Researcher: What is the starting design, and how does it sit? The target is acylphosphatase from Dolosicoccus paucivorans, and the binder is a nanobody, numbered sequentially along its chain.

Target: MEDKGGRKLTTYHVIFKGHVQGVGFRAHVKSCCDLFNVPGTVRNKTNLDVEAYFQTNGKTFQALIDRIQRTAHRFVKINAIDWEIVNDETNYTTFKIIH

Starting binder: QVQLVESGGGLVQAGGSLRLSCAASGRTSSIFNIGWFRQAQGKEREFVATINYVIRETYYTNSVKGRFTISRDDATNTVYLQMNSLKPEDTAIYYCAAKVRLGGLDYSPPSDYGYWGQGTQVTVSS

Backbone model:
Amino acid sequence: MEDKGGRKLTTYHVIFKGHVQGVGFRAHVKSCCDLFNVPGTVRNKTNLDVEAYFQTNGKTFQALIDRIQRTAHRFVKINAIDWEIVNDETNYTTFKIIH
Amino acid sequence: QVQLVESGGGLVQAGGSLRLSCAASGRTSSIFNIGWFRQAQGKEREFVATINYVIRETYYTNSVKGRFTISRDDATNTVYLQMNSLKPEDTAIYYCAAKVRLGGLDYSPPSDYGYWGQGTQVTVSS
């Protein structure tokens, strides 16, 4: 699957760790994704992490993660970002907060 | 936490070659870049090379370009620095470092790297 520029689309599975729940972080992630036109999902996990899937190319993924980190609300504390590429055939069309 | 262990340093004559290894363990899924830095006696630690894990691009300081090659083995979580055509000016302690926060795609200052190995001495005799 390719974006409008012909670049390969990849699904990135990301776990945000730290003080990331109850501080508006999921809405912040969605706002950044909407700005970058990156579809996918974000949700709170029971272990207090935030889990996201971003479907985009590698350069956009890096810019997105950088923006999320640098523009996060002052009460958000991101202690670690774990990421991996997953084989996900879902065709995401928008970015959604899910439960 | 990320732990990094360098190996492969030693004494070599000018014009020779060495291969340094940087074995990563722990939370390696958080790594965005592995870089090599070096510090000669009496000098500041300087950037040598980096490999970006997301787009697999490599970047080198000008003085090593064409002589050094950074590469990655995903199966073993090991990054290599192949150093060819070594010069006495390459003498230094070589450190590998891991960047676990994203910034630019190329060189970042040492302060952007959150985890460092212990270093391995490379000595190039004339």

Modeller: The structures and every effect on binding described here come from computation, not experiment. The nanobody spans a target helix and a neighbouring strand. In CDR1, Arg27 forms a salt bridge with target Asp82, Ser29 and Ile31 hydrogen-bond to target Trp83, and Phe32 lies against target Ile81 and Trp83. In CDR2, Tyr53 and Val54 also meet that tryptophan, while Asn52 and Ile55 reach the helix. CDR3 rests Leu102 and Leu105 against helix residue Gln62.

Researcher: Suppose the binder has arginine in place of Ser29 and phenylalanine in place of Tyr107. What happens to binding?

Modeller: It likely improves, and this variant becomes the running best. Arg29 keeps the backbone pairing with target Trp83 and adds a salt bridge to target Glu84. Phe107, in CDR3, only grazes target Gln62, where tyrosine had no steady contact. The charge pair is the plausible cause, though the substitutions come together.

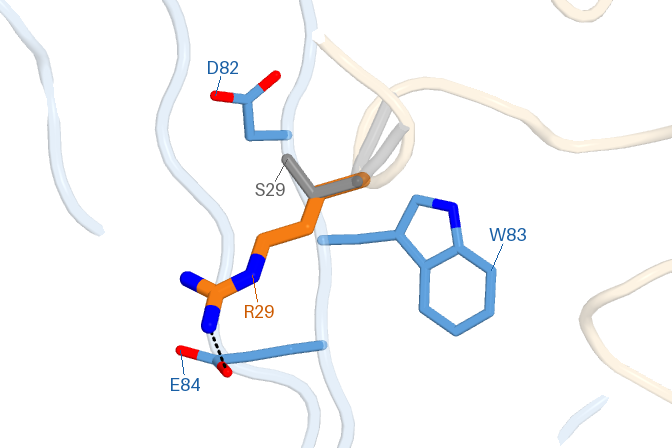
Arginine in place of Ser29 near target Asp82, Trp83 and Glu84, with the old side chain gray, the new one orange and target residues blue. Each close-up shows one of several predicted models, with close polar atoms joined by dashes; some don't hold up in repeat predictions, and the text doesn't count them.

Researcher: What happens with glutamate in place of Arg56 and isoleucine in place of Gly103?

Modeller: Predicted binding increases, and both carry forward. Gly103 merely brushed target Asp66, whereas isoleucine supplies a branched side chain that rests on target Gln69. Binder Ile55 gains contact with target Gln62, while Val54 loses target Tyr12. Position 56, in CDR2, has no steady contact either way, so the added packing seems the likelier explanation.

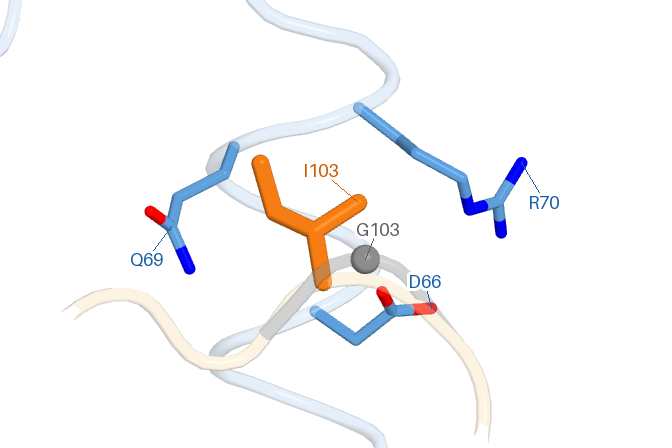
Isoleucine in place of Gly103, with target Asp66, Gln69 and Arg70.

Researcher: Do valine in place of Ile31 and asparagine in place of Ile103 cost us anything?

Modeller: Yes, some predicted binding is lost. Val31 preserves the hydrogen bond to target Trp83, which uses the binder's backbone. Polar Asn103 gives up the packing on target Gln69 and only skims Asp66, which probably matters more.

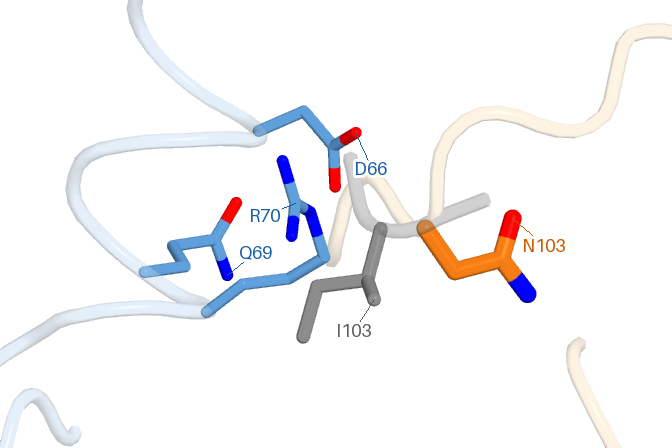
Asparagine in place of Ile103, with target Asp66, Gln69 and Arg70.

Researcher: Explain what threonine in place of Ser30 and glycine in place of Arg101 do.

Modeller: They impair modelled binding. Thr30 turns serine's faint contacts into a hydrogen bond with the backbone of target Ile81. However, Arg101 bonded to the backbone of target Ile78, and glycine makes no lasting contact. Glycine may also loosen CDR3.

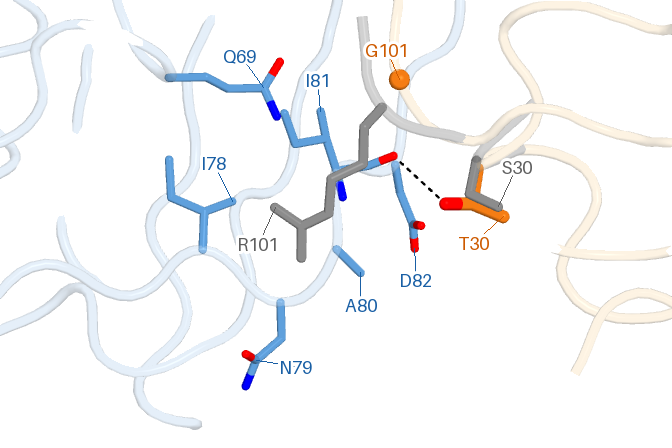
Threonine in place of Ser30 and glycine in place of Arg101, with target Gln69 and Ile78 through Asp82.

Researcher: With methionine in place of Phe32 and leucine in place of Arg101, does the binder attach better?

Modeller: No, it is predicted to attach far less well. Met32 still meets target Ile81 and Trp83, and Leu101 trades the hydrogen bond for packing on target Gln69 and Ile81. Those contacts hardly explain so large a drop. Perhaps flexible methionine fits less snugly than a flat ring.

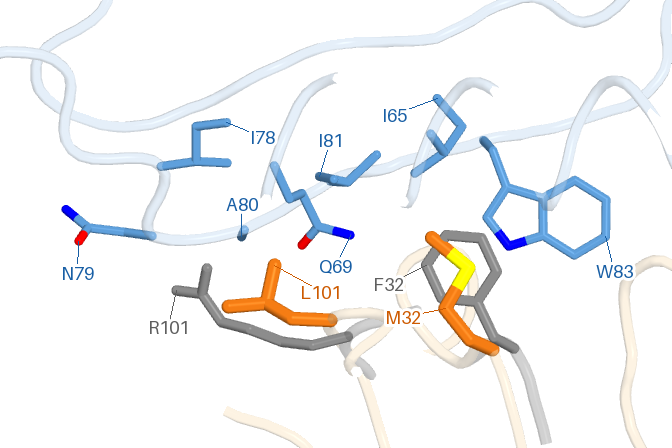
Leucine in place of Arg101 and methionine in place of Phe32, with target Ile65, Gln69, Ile78, Ile81 and Trp83.

Researcher: Would leucine in place of Tyr53 and aspartate in place of Leu102 make a stronger or weaker binder?

Modeller: Much weaker, by prediction. Leu53 scarcely reaches target Trp83, where tyrosine packed. Asp102 loses both leucine's contact with target Gln62 and its backbone bond to Gln69. A charged carboxylate probably suits this spot poorly, since burying it means shedding water.

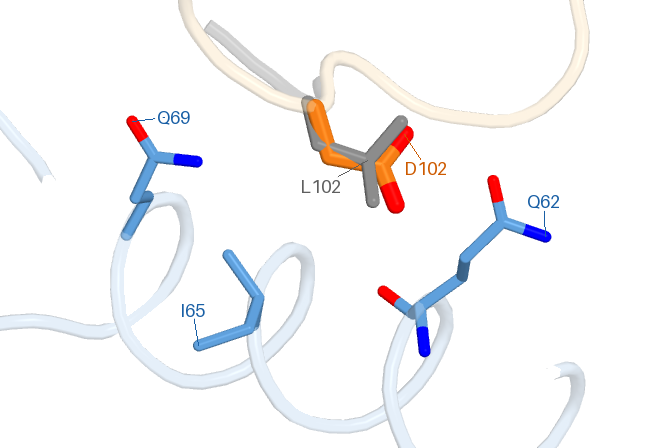
Aspartate in place of Leu102, with target Gln62, Ile65 and Gln69.

Researcher: Suppose we have alanine in place of Asn33, glutamate in place of Ser111 and asparagine in place of Asp112. What follows?

Modeller: Binding probably weakens. None of these CDR1 and CDR3 positions holds a steady contact before or after, yet the pose shifts. Binder Arg27 switches from target Asp82 to Glu84, and Ser30 bonds to target Trp83 as Arg29 and Ile31 lose backbone bonds to it. The effect looks indirect.

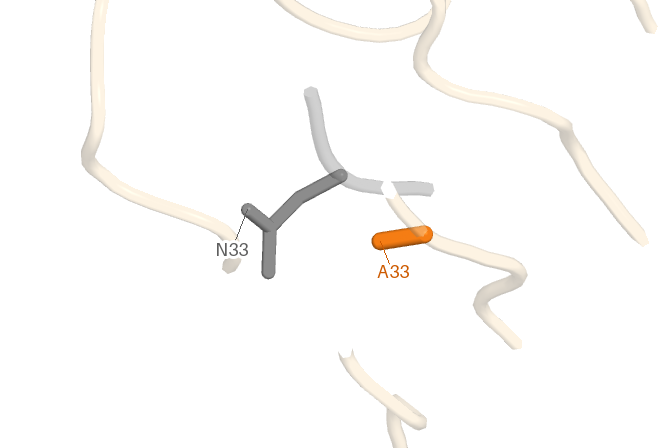
Alanine in place of Asn33, with no target residue near enough to draw.

Researcher: What happens with phenylalanine in place of Asn52 and isoleucine in place of Leu102?

Modeller: Predicted binding decreases sharply. Phenylalanine cannot reproduce Asn52's hydrogen bond to target Gln62. Ile102 still lies against that glutamine but loses the backbone bond to target Gln69, perhaps because branching nearer the backbone alters the fit.

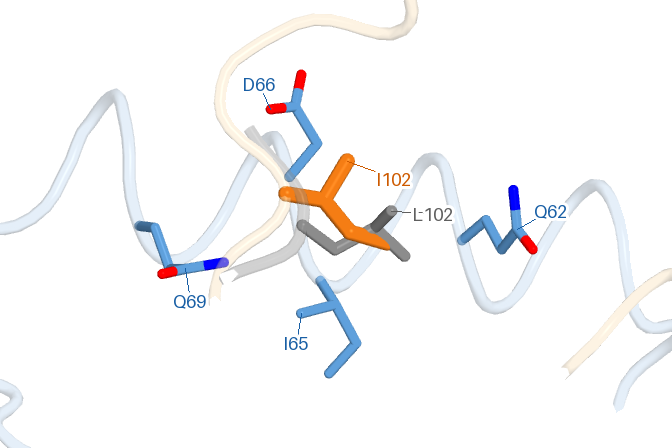
Isoleucine in place of Leu102, with target Gln62, Ile65, Asp66 and Gln69.

Researcher: Is there a cost to lysine in place of Arg27, threonine in place of Arg29 and glutamine in place of Ile55?

Modeller: Yes, a large predicted loss, and the variant has no reliable placement. The arginines paired with target Asp82 and Glu84, and Ile55 covered target Gly58, Lys59 and Gln62. Disturbing the strand and helix contacts together may be too much, but the new contacts are unknown.

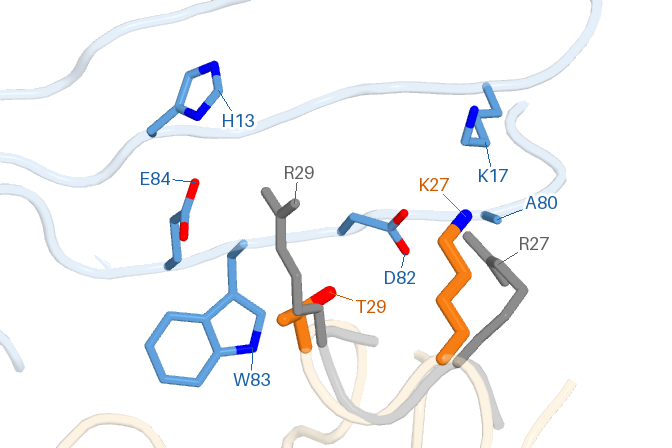
Threonine in place of Arg29 and lysine in place of Arg27, laid onto the earlier pose near target Lys17, Asp82, Trp83 and Glu84.

Researcher: Explain the effect of threonine in place of Arg29 with glycine in place of Ile103.

Modeller: They greatly impair modelled binding. Thr29 retains the backbone pairing with target Trp83 and hydrogen-bonds to Asp82, but a neutral side chain cannot keep the Glu84 salt bridge. Gly103 forfeits the packing on target Gln69. Both contacts gained at these positions disappear.

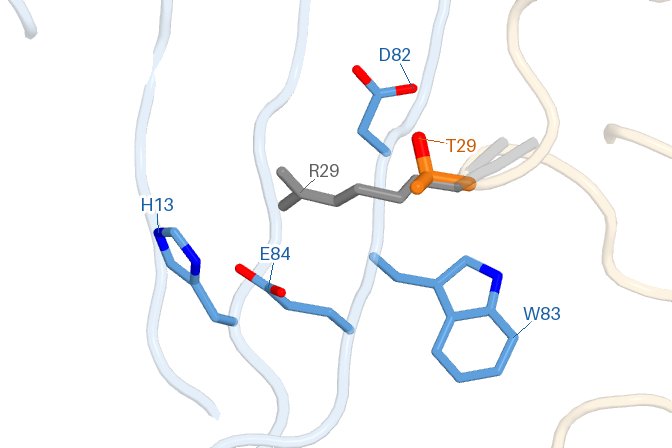
Threonine in place of Arg29, with target His13, Asp82, Trp83 and Glu84.

Researcher: Does it attach better with asparagine in place of Leu102 and lysine in place of Ile103?

Modeller: No, far less well in the prediction. Asn102 keeps leucine's contacts and even adds a bond to the backbone of target Gln62. Lys103 leaves target Gln69 and only brushes Asp66, despite their opposite charges. The extra bond seemingly cannot compensate for losing two hydrophobic side chains.

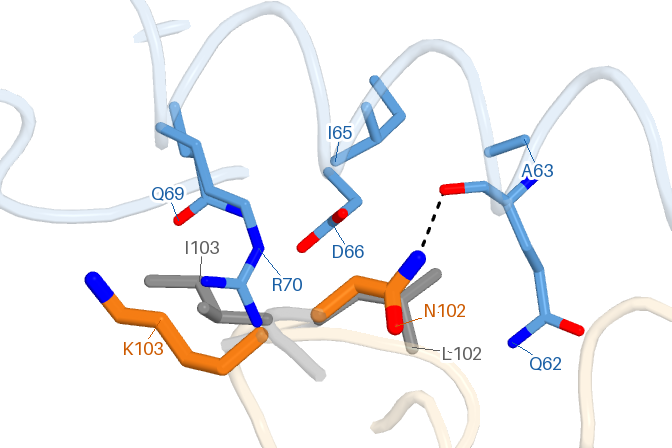
Asparagine in place of Leu102 and lysine in place of Ile103, with target Gln62, Ile65, Asp66, Gln69 and Arg70.

Researcher: With valine in place of Phe32 and tyrosine in place of Leu102, is it stronger or weaker?

Modeller: Much weaker, as computed. Little Val32 loses target Ile81 and hardly reaches Trp83. Tyr102 lies against target Gln62 and Ile65 but drops the backbone bond to Gln69. One side chain may be too small and the other too bulky.

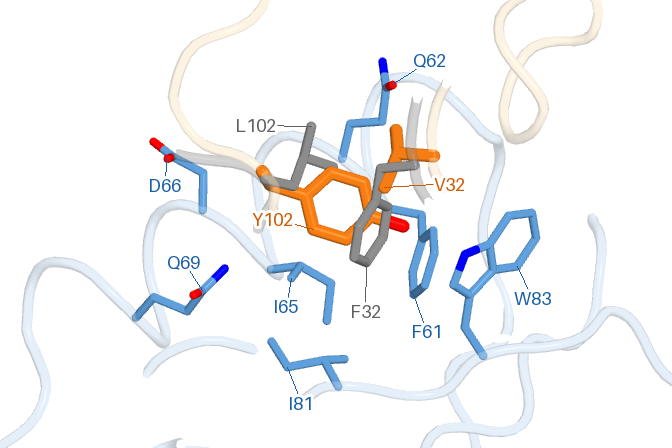
Tyrosine in place of Leu102 and valine in place of Phe32, with target Gln62, Ile65, Gln69, Ile81 and Trp83.

Researcher: Suppose proline goes in place of Arg101 and arginine in place of Ile103. What then?

Modeller: Binding would probably weaken. Pro101 exchanges the bond to target Ile78 for packing on Gln69 and Ile81, and binder Phe32 gains target Ile65. But Arg103, like lysine, leaves target Gln69 and only skims Asp66, again suggesting that nonpolar bulk suits this position better than charge.

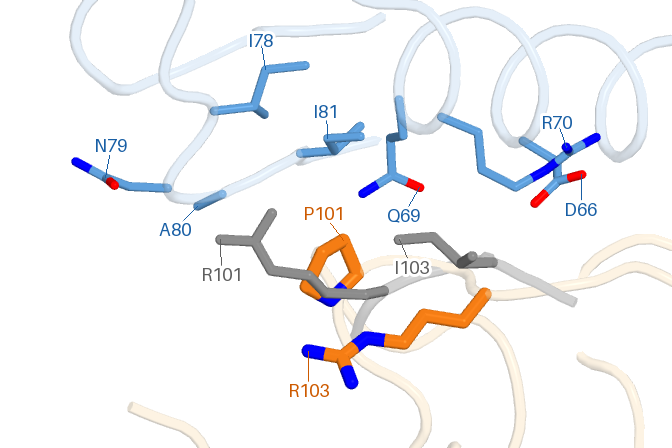
Proline in place of Arg101 and arginine in place of Ile103, with target Asp66, Gln69, Arg70, Ile78 and Ile81.

Researcher: What happens with tyrosine in place of Ile55 and asparagine in place of Asp106?

Modeller: Predicted binding falls steeply, with no dependable pose. Ile55 sat against target Gly58, Lys59 and Gln62, where a large ring may not fit. Asp106, in CDR3, only grazed that glutamine, though it could matter to the loop's shape.

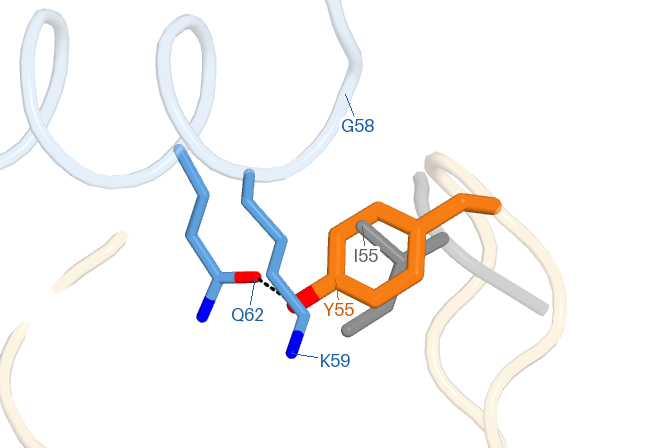
Tyrosine in place of Ile55, with target Gly58, Lys59 and Gln62.

Researcher: Do valine in place of Phe32 and glutamine in place of Leu102 cost anything?

Modeller: Yes, much predicted binding is lost, and the placement becomes uncertain. Phe32 rested on target Ile81 and Trp83, and Leu102 on Gln62. Shrinking one and making the other polar plausibly undermines the hydrophobic centre of the interface.

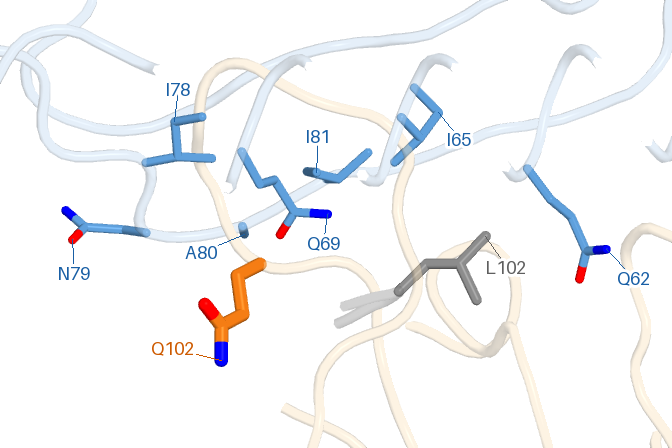
Glutamine in place of Leu102, laid onto the earlier pose near target Gln62, Ile65, Gln69 and Ile81.

Researcher: Explain what glutamate in place of Phe32, histidine in place of Asn52 and arginine in place of Tyr53 do.

Modeller: They severely impair modelled binding and leave no trustworthy pose. Both aromatic rings that met target Trp83 become charged side chains, probably poor partners for its indole. The asparagine that bonded to target Gln62 goes too.

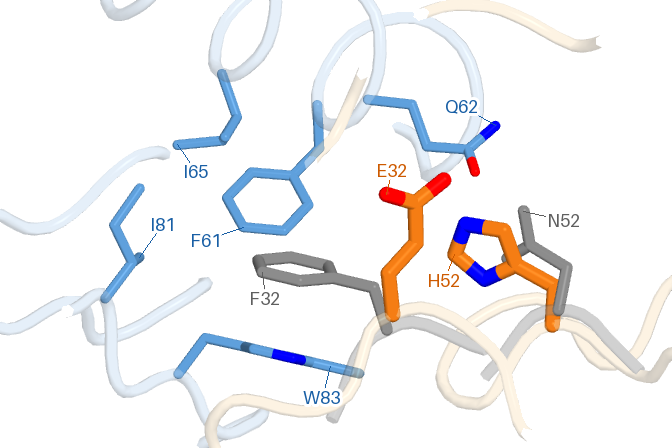
Glutamate in place of Phe32 and histidine in place of Asn52, laid onto the earlier pose near target Phe61, Gln62, Ile81 and Trp83.

Researcher: With alanine in place of Asn33, threonine in place of Arg101 and asparagine in place of Asp112, does it attach better?

Modeller: Yes, it is predicted to attach better, and it becomes the running best. Thr101 gives up the bond to target Ile78 and only brushes Gln69, while binder Leu105 gains packing on target Asp66. Ala33 and Asn112 still make no steady contact. Both appeared in the weaker variant with Glu111, so context matters, and Arg101's bond is apparently dispensable. CDR3 may settle differently, but the contacts explain little.

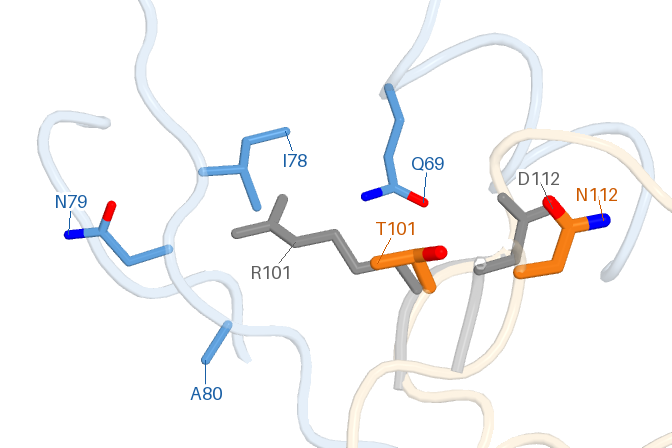
Threonine in place of Arg101 and asparagine in place of Asp112, with target Gln69, Ile78, Asn79 and Ala80.

Researcher: Would alanine in place of Phe32 and methionine in place of Tyr53 make it stronger or weaker?

Modeller: Far weaker, by prediction. Ala32 keeps target Trp83 but loses Ile81, and Met53 loses tyrosine's hold on Trp83. The pose slides, taking binder Arg27 from target Asp82 to Glu84 and Arg29 onto target Ile85. The two rings may keep the binder in register.

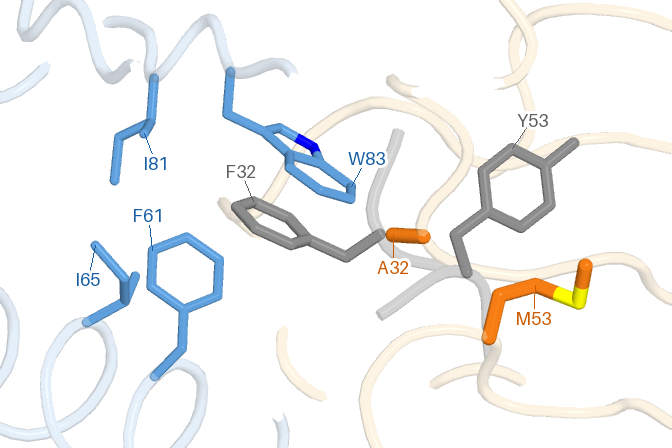
Alanine in place of Phe32 and methionine in place of Tyr53, with target Phe61, Ile65, Ile81 and Trp83.

Researcher: Suppose it has tyrosine in place of Arg29 and tryptophan in place of Ile31. What happens?

Modeller: Binding probably weakens greatly. Tyr29 rests on target Asp82 and Trp83 but loses the Glu84 salt bridge and the backbone pairing. Trp31 keeps its backbone bond, yet binder Tyr53 comes away from target Trp83, possibly through crowding.

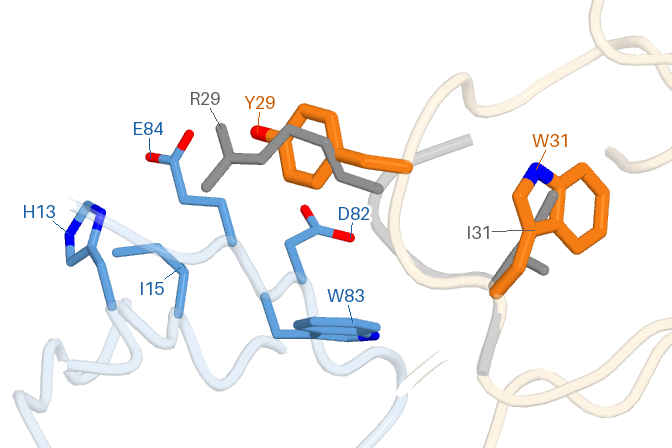
Tyrosine in place of Arg29 and tryptophan in place of Ile31, with target His13, Ile15, Asp82, Trp83 and Glu84.

Researcher: Which design is best overall, and what does this target want?

Modeller: The best carries Arg29, Ala33, Glu56, Thr101, Ile103, Phe107 and Asn112. Its predicted binding is far better than the starting design's, with a confidently modelled interface.

Final binder: QVQLVESGGGLVQAGGSLRLSCAASGRTRSIFAIGWFRQAQGKEREFVATINYVIEETYYTNSVKGRFTISRDDATNTVYLQMNSLKPEDTAIYYCAAKVTLIGLDFSPPSNYGYWGQGTQVTVSS

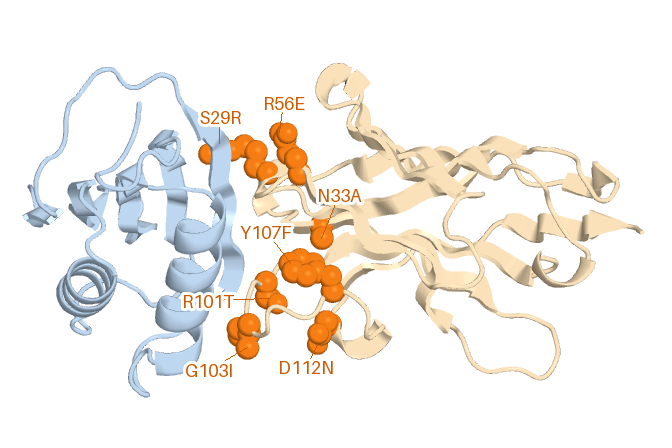
The final complex, with the target pale blue, the binder pale orange and side chains that differ from the start as orange spheres.

Modeller: Because substitutions come in groups, individual preferences are inferences. Along the strand, the predictions favor binder arginines at 27 and 29 facing target Asp82 and Glu84, backbone bonds from 29 and 31 to target Trp83, and aromatic rings at 32 and 53 against that tryptophan.

Along the helix, they favor binder Asn52 bonding to target Gln62, with aliphatic side chains at 54, 55, 102, 103 and 105. Leu102 combines packing with a backbone bond to target Gln69, and Ile103 covers target Gln69 and Arg70. Threonine is accommodated at binder position 101.

They argue against removing the aromatic rings, losing the positive charge at 29, adding bulk at 55, replacing Leu102 even with isoleucine, or putting polar or charged side chains at 103.